The site on this DUF1871 domain-containing protein from Paenibacillus posed a mixed chemical problem. An acidic loop, with backbone groups available for hydrogen bonding, lay beside helices that presented both greasy and charged side chains, and a nanobody had to accommodate them together. Every change in binding described here was predicted, and every structure modelled; nothing was measured.

Target sequence: MDKNLNEIKEIINEWNPIKIEPLLDDEYTVEVQLINDYLQKHEDITFSDLGEKINDIFDNKFKGYFIKTEESFYIAKKILKTK

Starting nanobody: QVQLVQSGGGLVQAGGSLRLSCAASVRISSLYSMGWYRQAPGKQRELVADISRRGSTYYADSGKGRFTISRDNAKNTVYLQMNRLKPEDTAVYYCHAFRPSDTIEDAWGQGTQVTVSS

In silico complex, binder last:
């Protein structure tokens, strides 16, 4: 299990922006993988770049249930802190 | 604690330019990122631009193509060059720095008024 991937998963699950209840551990697996893939392709990144990418990922997946938010920038800071 | 001291700003006619400066009390290469936010009266504070410790930049749509963020590590200073200013750019501009610690730590400058007259 990739340590970075698991840390991203824990942060995203705690955030739970869609407010899924009950939240299964693997509910956001696709989104977590997309975030990890983006980080692997971008050696140096600002939290704002990552935050907008997170907004795009969730907006594309959850049209009608997710609204782009400044919370994604805070989540990006948490993810980048772990690197 | 990181301290941020801003300079620059003021009144300018539409179409004009200003450069904002922000000096840090620590080496800026040790910060995750630095950047600029702005807040107009009655609006929420919004990101303008930020720059990573290795120099990667990000720009919000409102200033993309008109604003340039840069840094000078020797002077511990980050700059925001604002060109082709519009009245809607009128706001208080805040310098921001992000330093990870046991908790997320943000530092903010004192704010600089930018006023763009038509």
């Amino acid at each position: 299990m990739d340590k970075n991937l698991n840390e991203i998963k824990e942060i995203i699950n705690e955030w739970n922006p869609i407010k899924i209840e009950p939240l299964l551990d693997d509910e956001y697996t696709v989104e977590v993988q997309l975030i990890n893939d983006y980080l692997q392709k971008h050696e140096d990144i600002t939290f704002s770049d990552l935050g907008e990418k997170i907004n795009d990922i969730f907006d594309n997946k959850f049209k009608g249930y997710f609204i782009k938010t400044e919370e994604s920038f805070y989540i990006a800071k948490k993810i980048l802190k772990t690197k | 604690q990181v301290q941020l001291v801003q300079s620059g700003g003021g009144l300018v006619q539409a179409g004009g330019s200003l450069r904002l400066s922000c000096a840090a009390s620590v080496r800026i290469s040790s910060l995750y990122s630095m950047g600029w936010y702005r807040q107009a009266p009655g609006k929420q504070r919004e990101l303008v631009a930020d720059i990573s410790r290795r120099g990667s930049t990000y720009y919000a749509d409102s200033g993309k193509g008109r604003f340039t963020i840069s840094r000078d590590n020797a002077k511990n200073t980050v700059y925001l060059q604002m060109n082709r200013l519009k009245p809607e750019d009128t706001a208080v501009y805040y310098c921001h720095a992000f330093r990870p610690s046991d908790t997320i730590e943000d530092a903010w400058g004192q704010g600089t008024q930018v006023t763009v007259s038509s």

Residues were numbered sequentially along each chain, not by an antibody scheme. The starting nanobody served as the first working design.

The first variant changed Tyr58 to His in CDR2 and Thr103 to Asp in CDR3. Tyr58 had rested against the target's Ser48, Asp49 and Glu52, while Thr103 only grazed its Lys81. The pair was predicted to stabilize the complex greatly and was kept. His58 retained those contacts, reached Thr46 and hydrogen-bonded to Glu52, whereas Asp103 stayed peripheral. Binder framework residue Leu47 also gained contacts with the target's Phe47, Glu70 and Phe73. A compact polar ring plausibly suited the acidic patch, although neither mutation was tested alone.

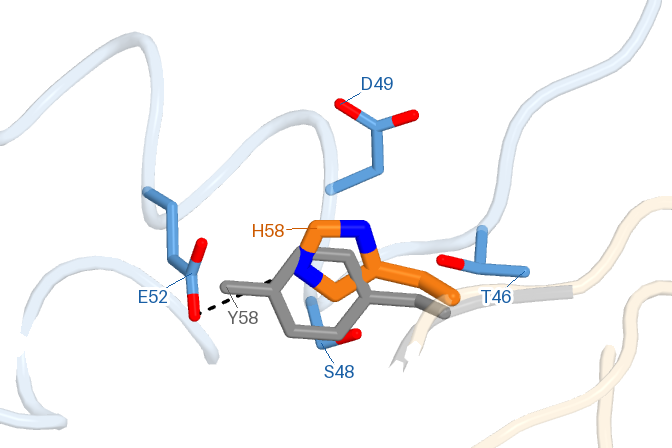
Tyr58 to His beside the target's Thr46, Ser48, Asp49 and Glu52, with the old side chain gray, the new one orange and target residues blue. The close-ups each come from a single predicted structure, whose polar contacts are dashed; the text follows the consensus of the predictions, so the two can differ.

Pro100 to Ala altered a CDR3 residue that by then had no steady contact with the target. It scored above the working design and was carried forward. Ala100 only brushed the target's Leu80 and Lys81, but the binder's Tyr32 regained a contact with Leu80 and hydrogen-bonded to the Ile45 backbone. Removing proline's constraint may have let the loops settle.

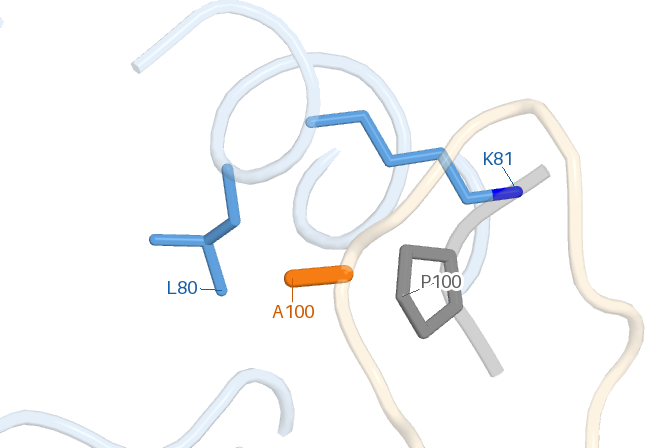
Pro100 to Ala near the target's Leu80 and Lys81.

Arg54 to Lys exchanged positive side chains at a CDR2 position lying against the target's Asp44. Predicted stability was essentially unchanged, and Arg54 stayed. Lysine kept the contact and formed a salt bridge with the target's Glu43, perhaps too exposed to water to add much.

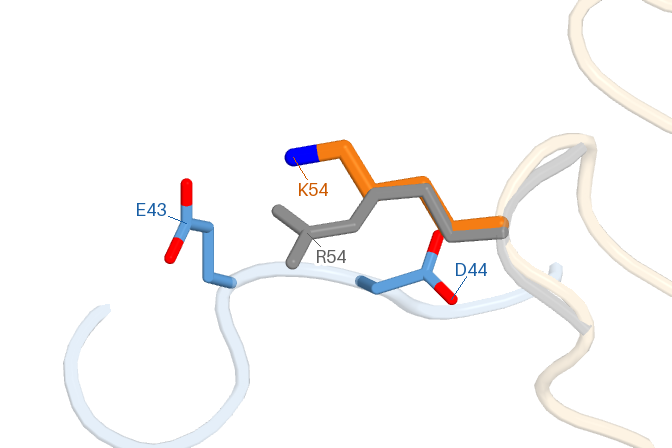
Arg54 to Lys with the target's Glu43 and Asp44.

Tyr32 to Glu in CDR1 was paired with Ser52 to Arg in CDR2. The tyrosine had touched the target's Ile45 backbone and Leu80, and the serine had hydrogen-bonded to its Asp44. This variant scored far below the working design and was dropped. No reliable binding pose emerged. Added charge near an acidic loop or added bulk could each have been responsible.

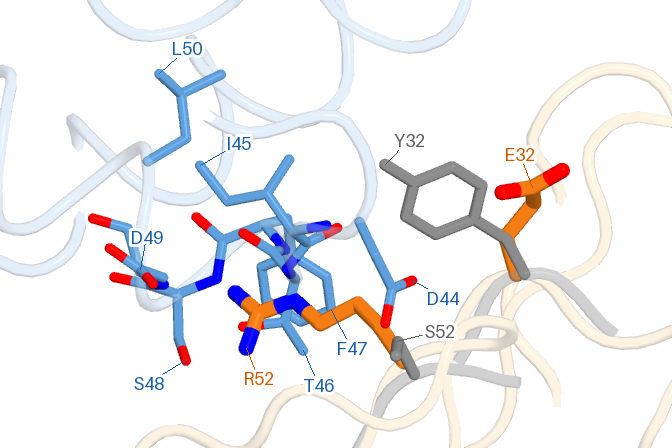
Tyr32 to Glu and Ser52 to Arg, overlaid on the earlier pose near target residues Asp44 through Leu50.

Tyr32 to Gln replaced the same ring, with its Ile45 and Leu80 contacts, by a neutral amide. The mutation was predicted to stabilize the complex and joined the working design. Gln32 kept the backbone hydrogen bond and gave up Leu80, while its neighbor Ser33 now met the target's Thr46 and Phe47 and bonded to the Phe47 backbone. The slimmer side chain probably let CDR1 approach more closely.

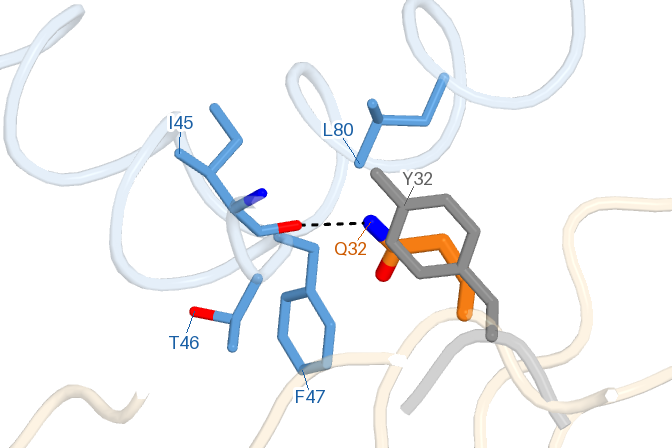
Tyr32 to Gln among the target's Ile45, Thr46, Phe47 and Leu80.

Gln32 to Tyr then reversed that step, together with Ser101 to Asp in CDR3. Gln32 had bonded to the target's Ile45 backbone, and Ser101 had skimmed its Lys81. Strong destabilization was predicted, so neither was kept. Asp101 made a main-chain hydrogen bond with the target's Leu80, but Tyr32 found no steady partner and Ser33 lost its contacts. The returning ring likely explained part of the loss.

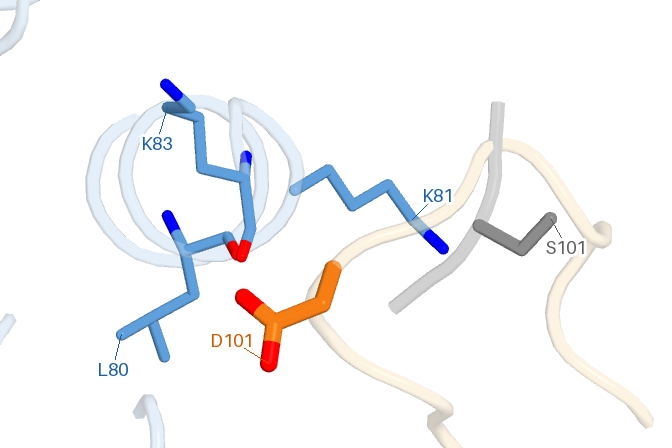
Ser101 to Asp near the target's Leu80, Lys81 and Lys83, with the old binder overlaid on the new pose.

Ser33 to Val removed the hydroxyl from the residue that touched the target's Thr46 and bonded to its Phe47 backbone. It scored below the working design and was set aside. Valine still touched both residues but could not make that bond, and Gln32 lost its own, suggesting that nonpolar contact was a poor substitute here.

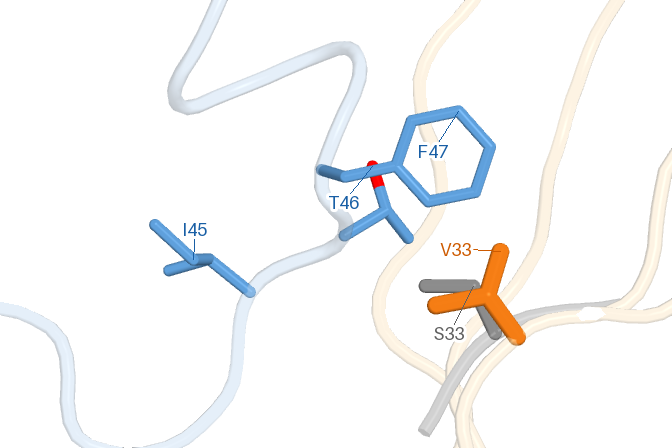
Ser33 to Val against the target's Ile45, Thr46 and Phe47.

Ala100 to Ile enlarged a side chain that now leaned on the target's Lys81. The predicted effect was destabilizing, and alanine remained. Ile100 reached Leu80 as well, but the binder's Phe98 lost Leu80, its Tyr37 lost the target's Phe47, and the Ser33 hydrogen bond disappeared. The bulk apparently shifted better contacts out of place.

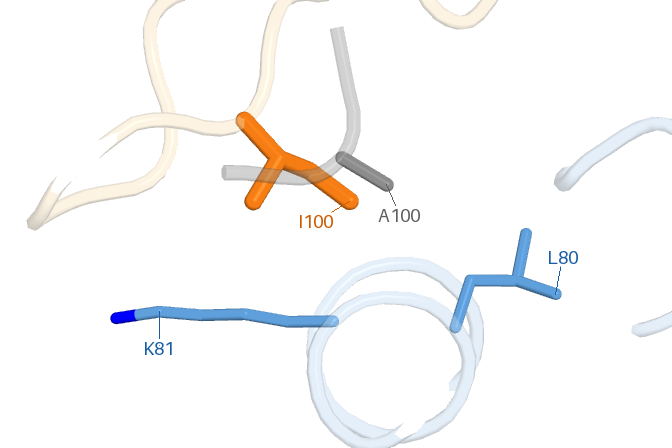
Ala100 to Ile beside the target's Leu80 and Lys81.

Ala100 to Val was combined with Ile51 to Val in CDR2. The old residues had touched the target's Lys81 and, marginally, Thr46, respectively. This variant also scored below the working design and was not adopted. Both valines preserved those contacts, yet the losses seen with Ile100 recurred, hinting at branching at position 100 as the cause.

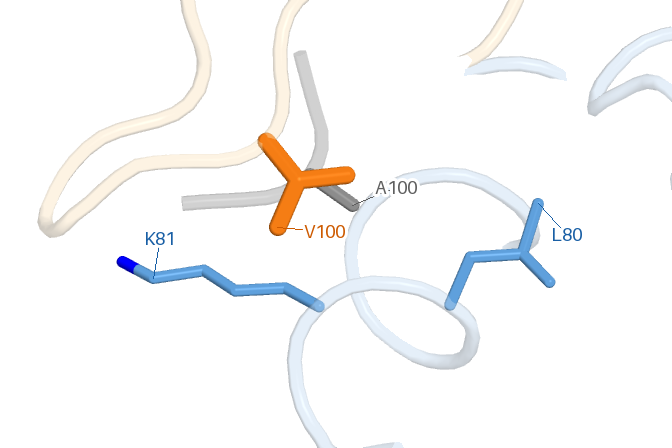
Ala100 to Val beside the target's Leu80 and Lys81.

Ser56 to Thr in CDR2 came with Ala100 to Gly and Ser101 to Gly. Ser56 had held the target's Asp44 through side-chain and backbone hydrogen bonds, and the other two had lain at Lys81, Ser101 only loosely. The combination was predicted to destabilize the complex severely and was discarded. Thr56 kept only part of the hold on Asp44, Gly100 lost steady contact, and Ser33 let go of Phe47. The extra methyl group or a floppier CDR3 might have contributed.

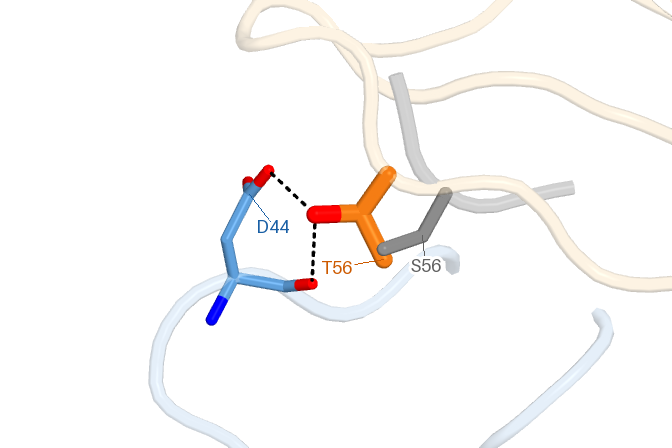
Ser56 to Thr at the target's Asp44.

Ser33 to Arg put a long, charged side chain where serine had nestled against the target's Thr46 and Phe47. It scored far below the working design and went no further. The complex could not be modelled with confidence, probably because arginine had no room so near the target's backbone.

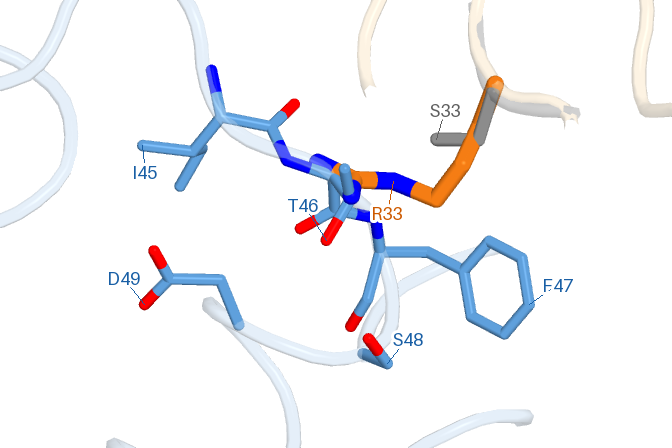
Ser33 to Arg, overlaid on the earlier pose near target residues Ile45 through Asp49.

Ser52 to His changed a residue that bonded to the target's Asp44 and also touched Ile45. Destabilization was predicted, and serine was retained. His52 lay against Asp44 without the hydrogen bond, and the binder's Gln32 and Ser33 lost theirs too, as though the ring held the nanobody off the loop.

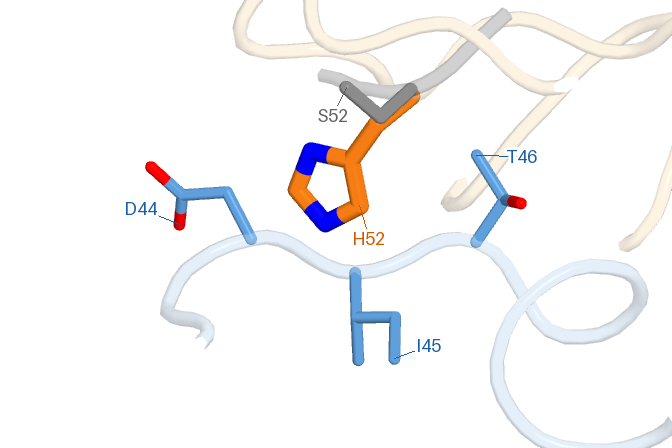
Ser52 to His near the target's Asp44, Ile45 and Thr46.

Asp50 to Pro replaced the CDR2 carboxylate that hydrogen-bonded to the target's Thr46 and Ser48. The variant scored well below the working design, a large loss, and was abandoned. Its placement on the target was uncertain. Proline could not supply those bonds and may also have distorted the strand leading into CDR2.

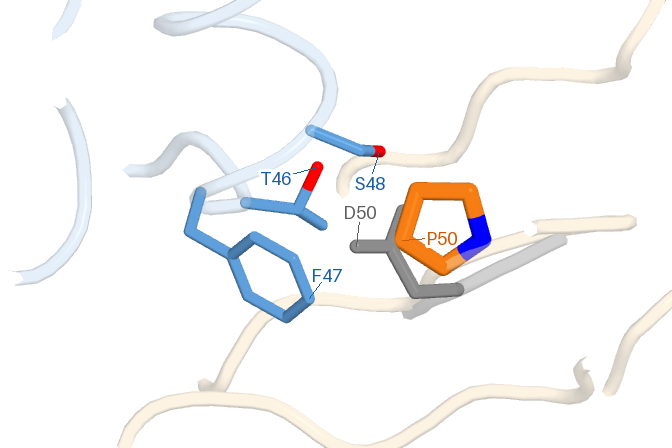
Asp50 to Pro, overlaid on the earlier pose beside the target's Thr46, Phe47 and Ser48.

Asp106 to Ser neutralized the CDR3 residue that formed a salt bridge with the target's Lys77. This was predicted to destabilize the complex, so aspartate stayed. Ser106 hardly reached the lysine, and the CDR1 hydrogen bonds were lost as well. The charge pair seemed to help position the whole binder.

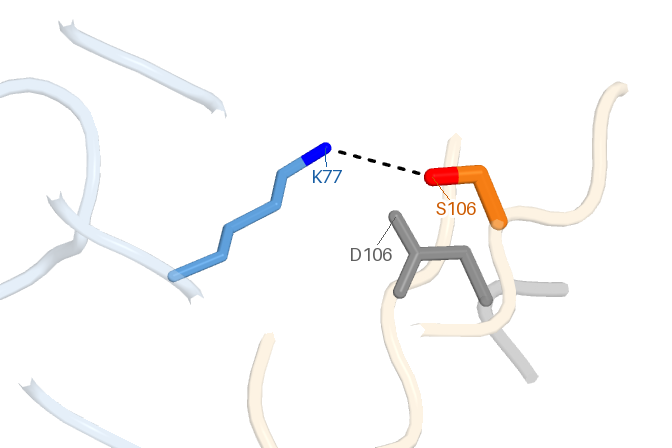
Asp106 to Ser opposite the target's Lys77.

Ser52 to Gly was made alongside Ala100 to Asn, at positions touching the target's Asp44 and Ile45, and its Lys81, respectively. Together they scored below the working design and were left behind. Both new residues made only glancing contact. The backbones of the binder's Arg53 and Gly55 bonded to Asp44, but apparently did not make up for the missing serine hydroxyl and Ser33's lost hold on Phe47.

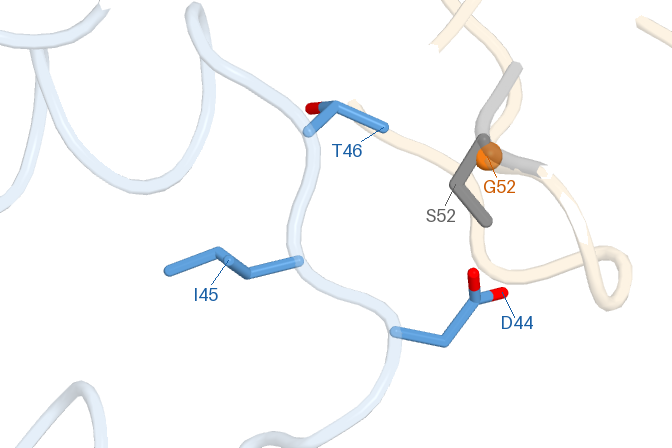
Ser52 to Gly near the target's Asp44, Ile45 and Thr46.

Ser52 to Val placed a branched, nonpolar group at the same Asp44 and Ile45 contact. A large destabilization was predicted, and the mutation was rejected. No dependable pose was found; valine likely crowded the loop while offering the carboxylate no hydrogen bond.

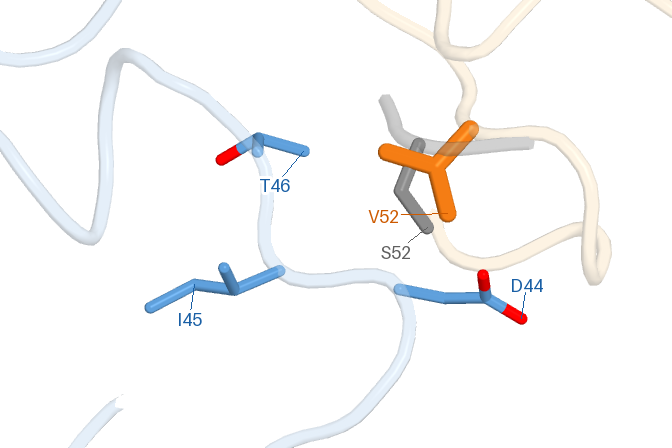
Ser52 to Val near the target's Asp44, Ile45 and Thr46.

Ser52 to Arg, this time alone, offered a positive charge in place of the hydroxyl bonded to the target's Asp44. It scored far below the working design and was dropped, again without a credible pose. Size apparently outweighed charge complementarity, and this mutation could by itself have accounted for the earlier result with Glu32.

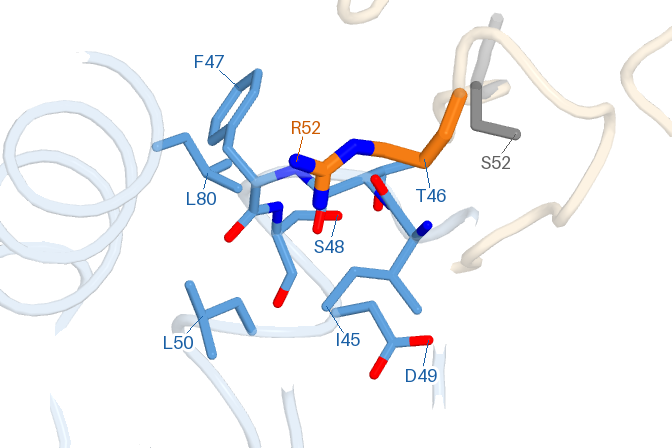
Ser52 to Arg, overlaid on the earlier pose near target residues Ile45 through Leu50 and Leu80.

Ser33 to Thr, Arg54 to Lys and Arg99 to Pro were introduced together. Ser33 had engaged the target's Thr46 and Phe47, Arg54 its Asp44, and Arg99 in CDR3 nothing consistently. The variant was predicted to stabilize the complex and became the working design. Thr33 and Lys54 reproduced the old contacts, Pro99 stayed clear of the target, and a few contacts elsewhere lapsed, so the contacts did not explain the gain. Lys54 had been neutral earlier; a snugger threonine or a stiffer CDR3 was plausible but unproven.

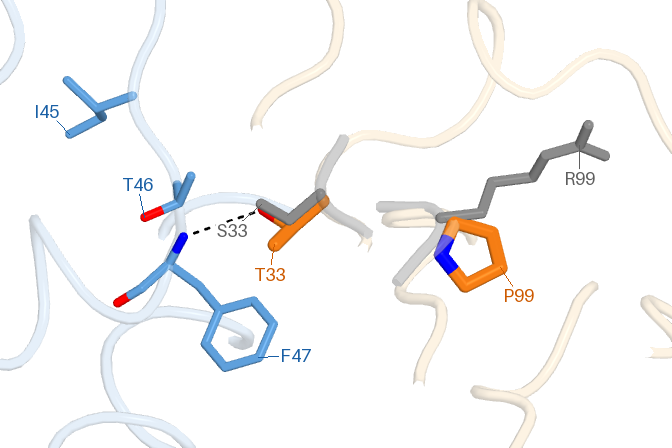
Ser33 to Thr and Arg99 to Pro, with the target's Ile45, Thr46 and Phe47.

Thr33 to Leu and Asp106 to Tyr altered the residues bonded to the target's Phe47 backbone and Lys77, respectively. The pair scored far below the working design and was not kept. Modelling gave no trustworthy pose. Both positions had lost their usual polar group and gained bulk, and their effects could not be separated.

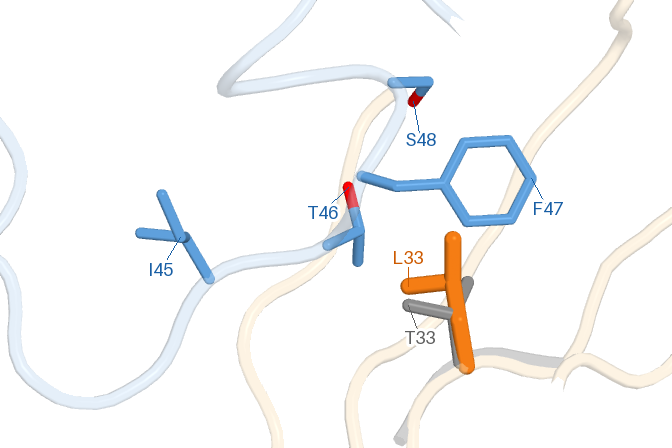
Thr33 to Leu, overlaid on the earlier pose near the target's Ile45, Thr46, Phe47 and Ser48.

The best design therefore carried Gln32, Thr33, Lys54, His58, Pro99, Ala100 and Asp103. It scored far above the starting nanobody, with a confidently modelled interface.

Final sequence: QVQLVQSGGGLVQAGGSLRLSCAASVRISSLQTMGWYRQAPGKQRELVADISRKGSTHYADSGKGRFTISRDNAKNTVYLQMNRLKPEDTAVYYCHAFPASDDIEDAWGQGTQVTVSS

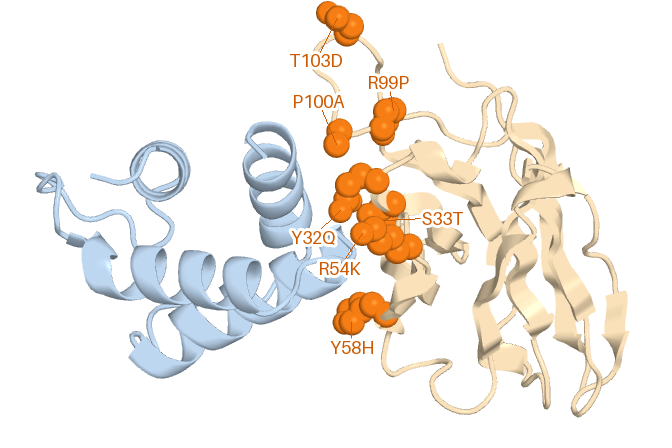
The final complex, with the target pale blue, the binder pale orange and side chains that differ from the start as orange spheres.

The predictions favored compact polar side chains along the target's stretch from Asp44 to Ser48. On the binder, that meant serines at 52 and 56 for Asp44, aspartate at 50 for Thr46 and Ser48, glutamine at 32 for the Ile45 backbone, and serine or threonine at 33 for the Phe47 backbone. Histidine at 58 suited the neighboring acidic patch, and position 54 accepted either arginine or lysine. Against the target's helices, the favored design placed Leu47 on Phe73, His96 and Phe98 on Phe47, and Asp106 opposite Lys77, with a small alanine at 100. The predictions disfavored bulk or loss of the hydroxyl at 33 and 52, proline at 50, branched side chains at 100, and removal of the charge at 106. Extra contacts at the edge were generally a poor trade for the hydrogen bonds to this short stretch of the target.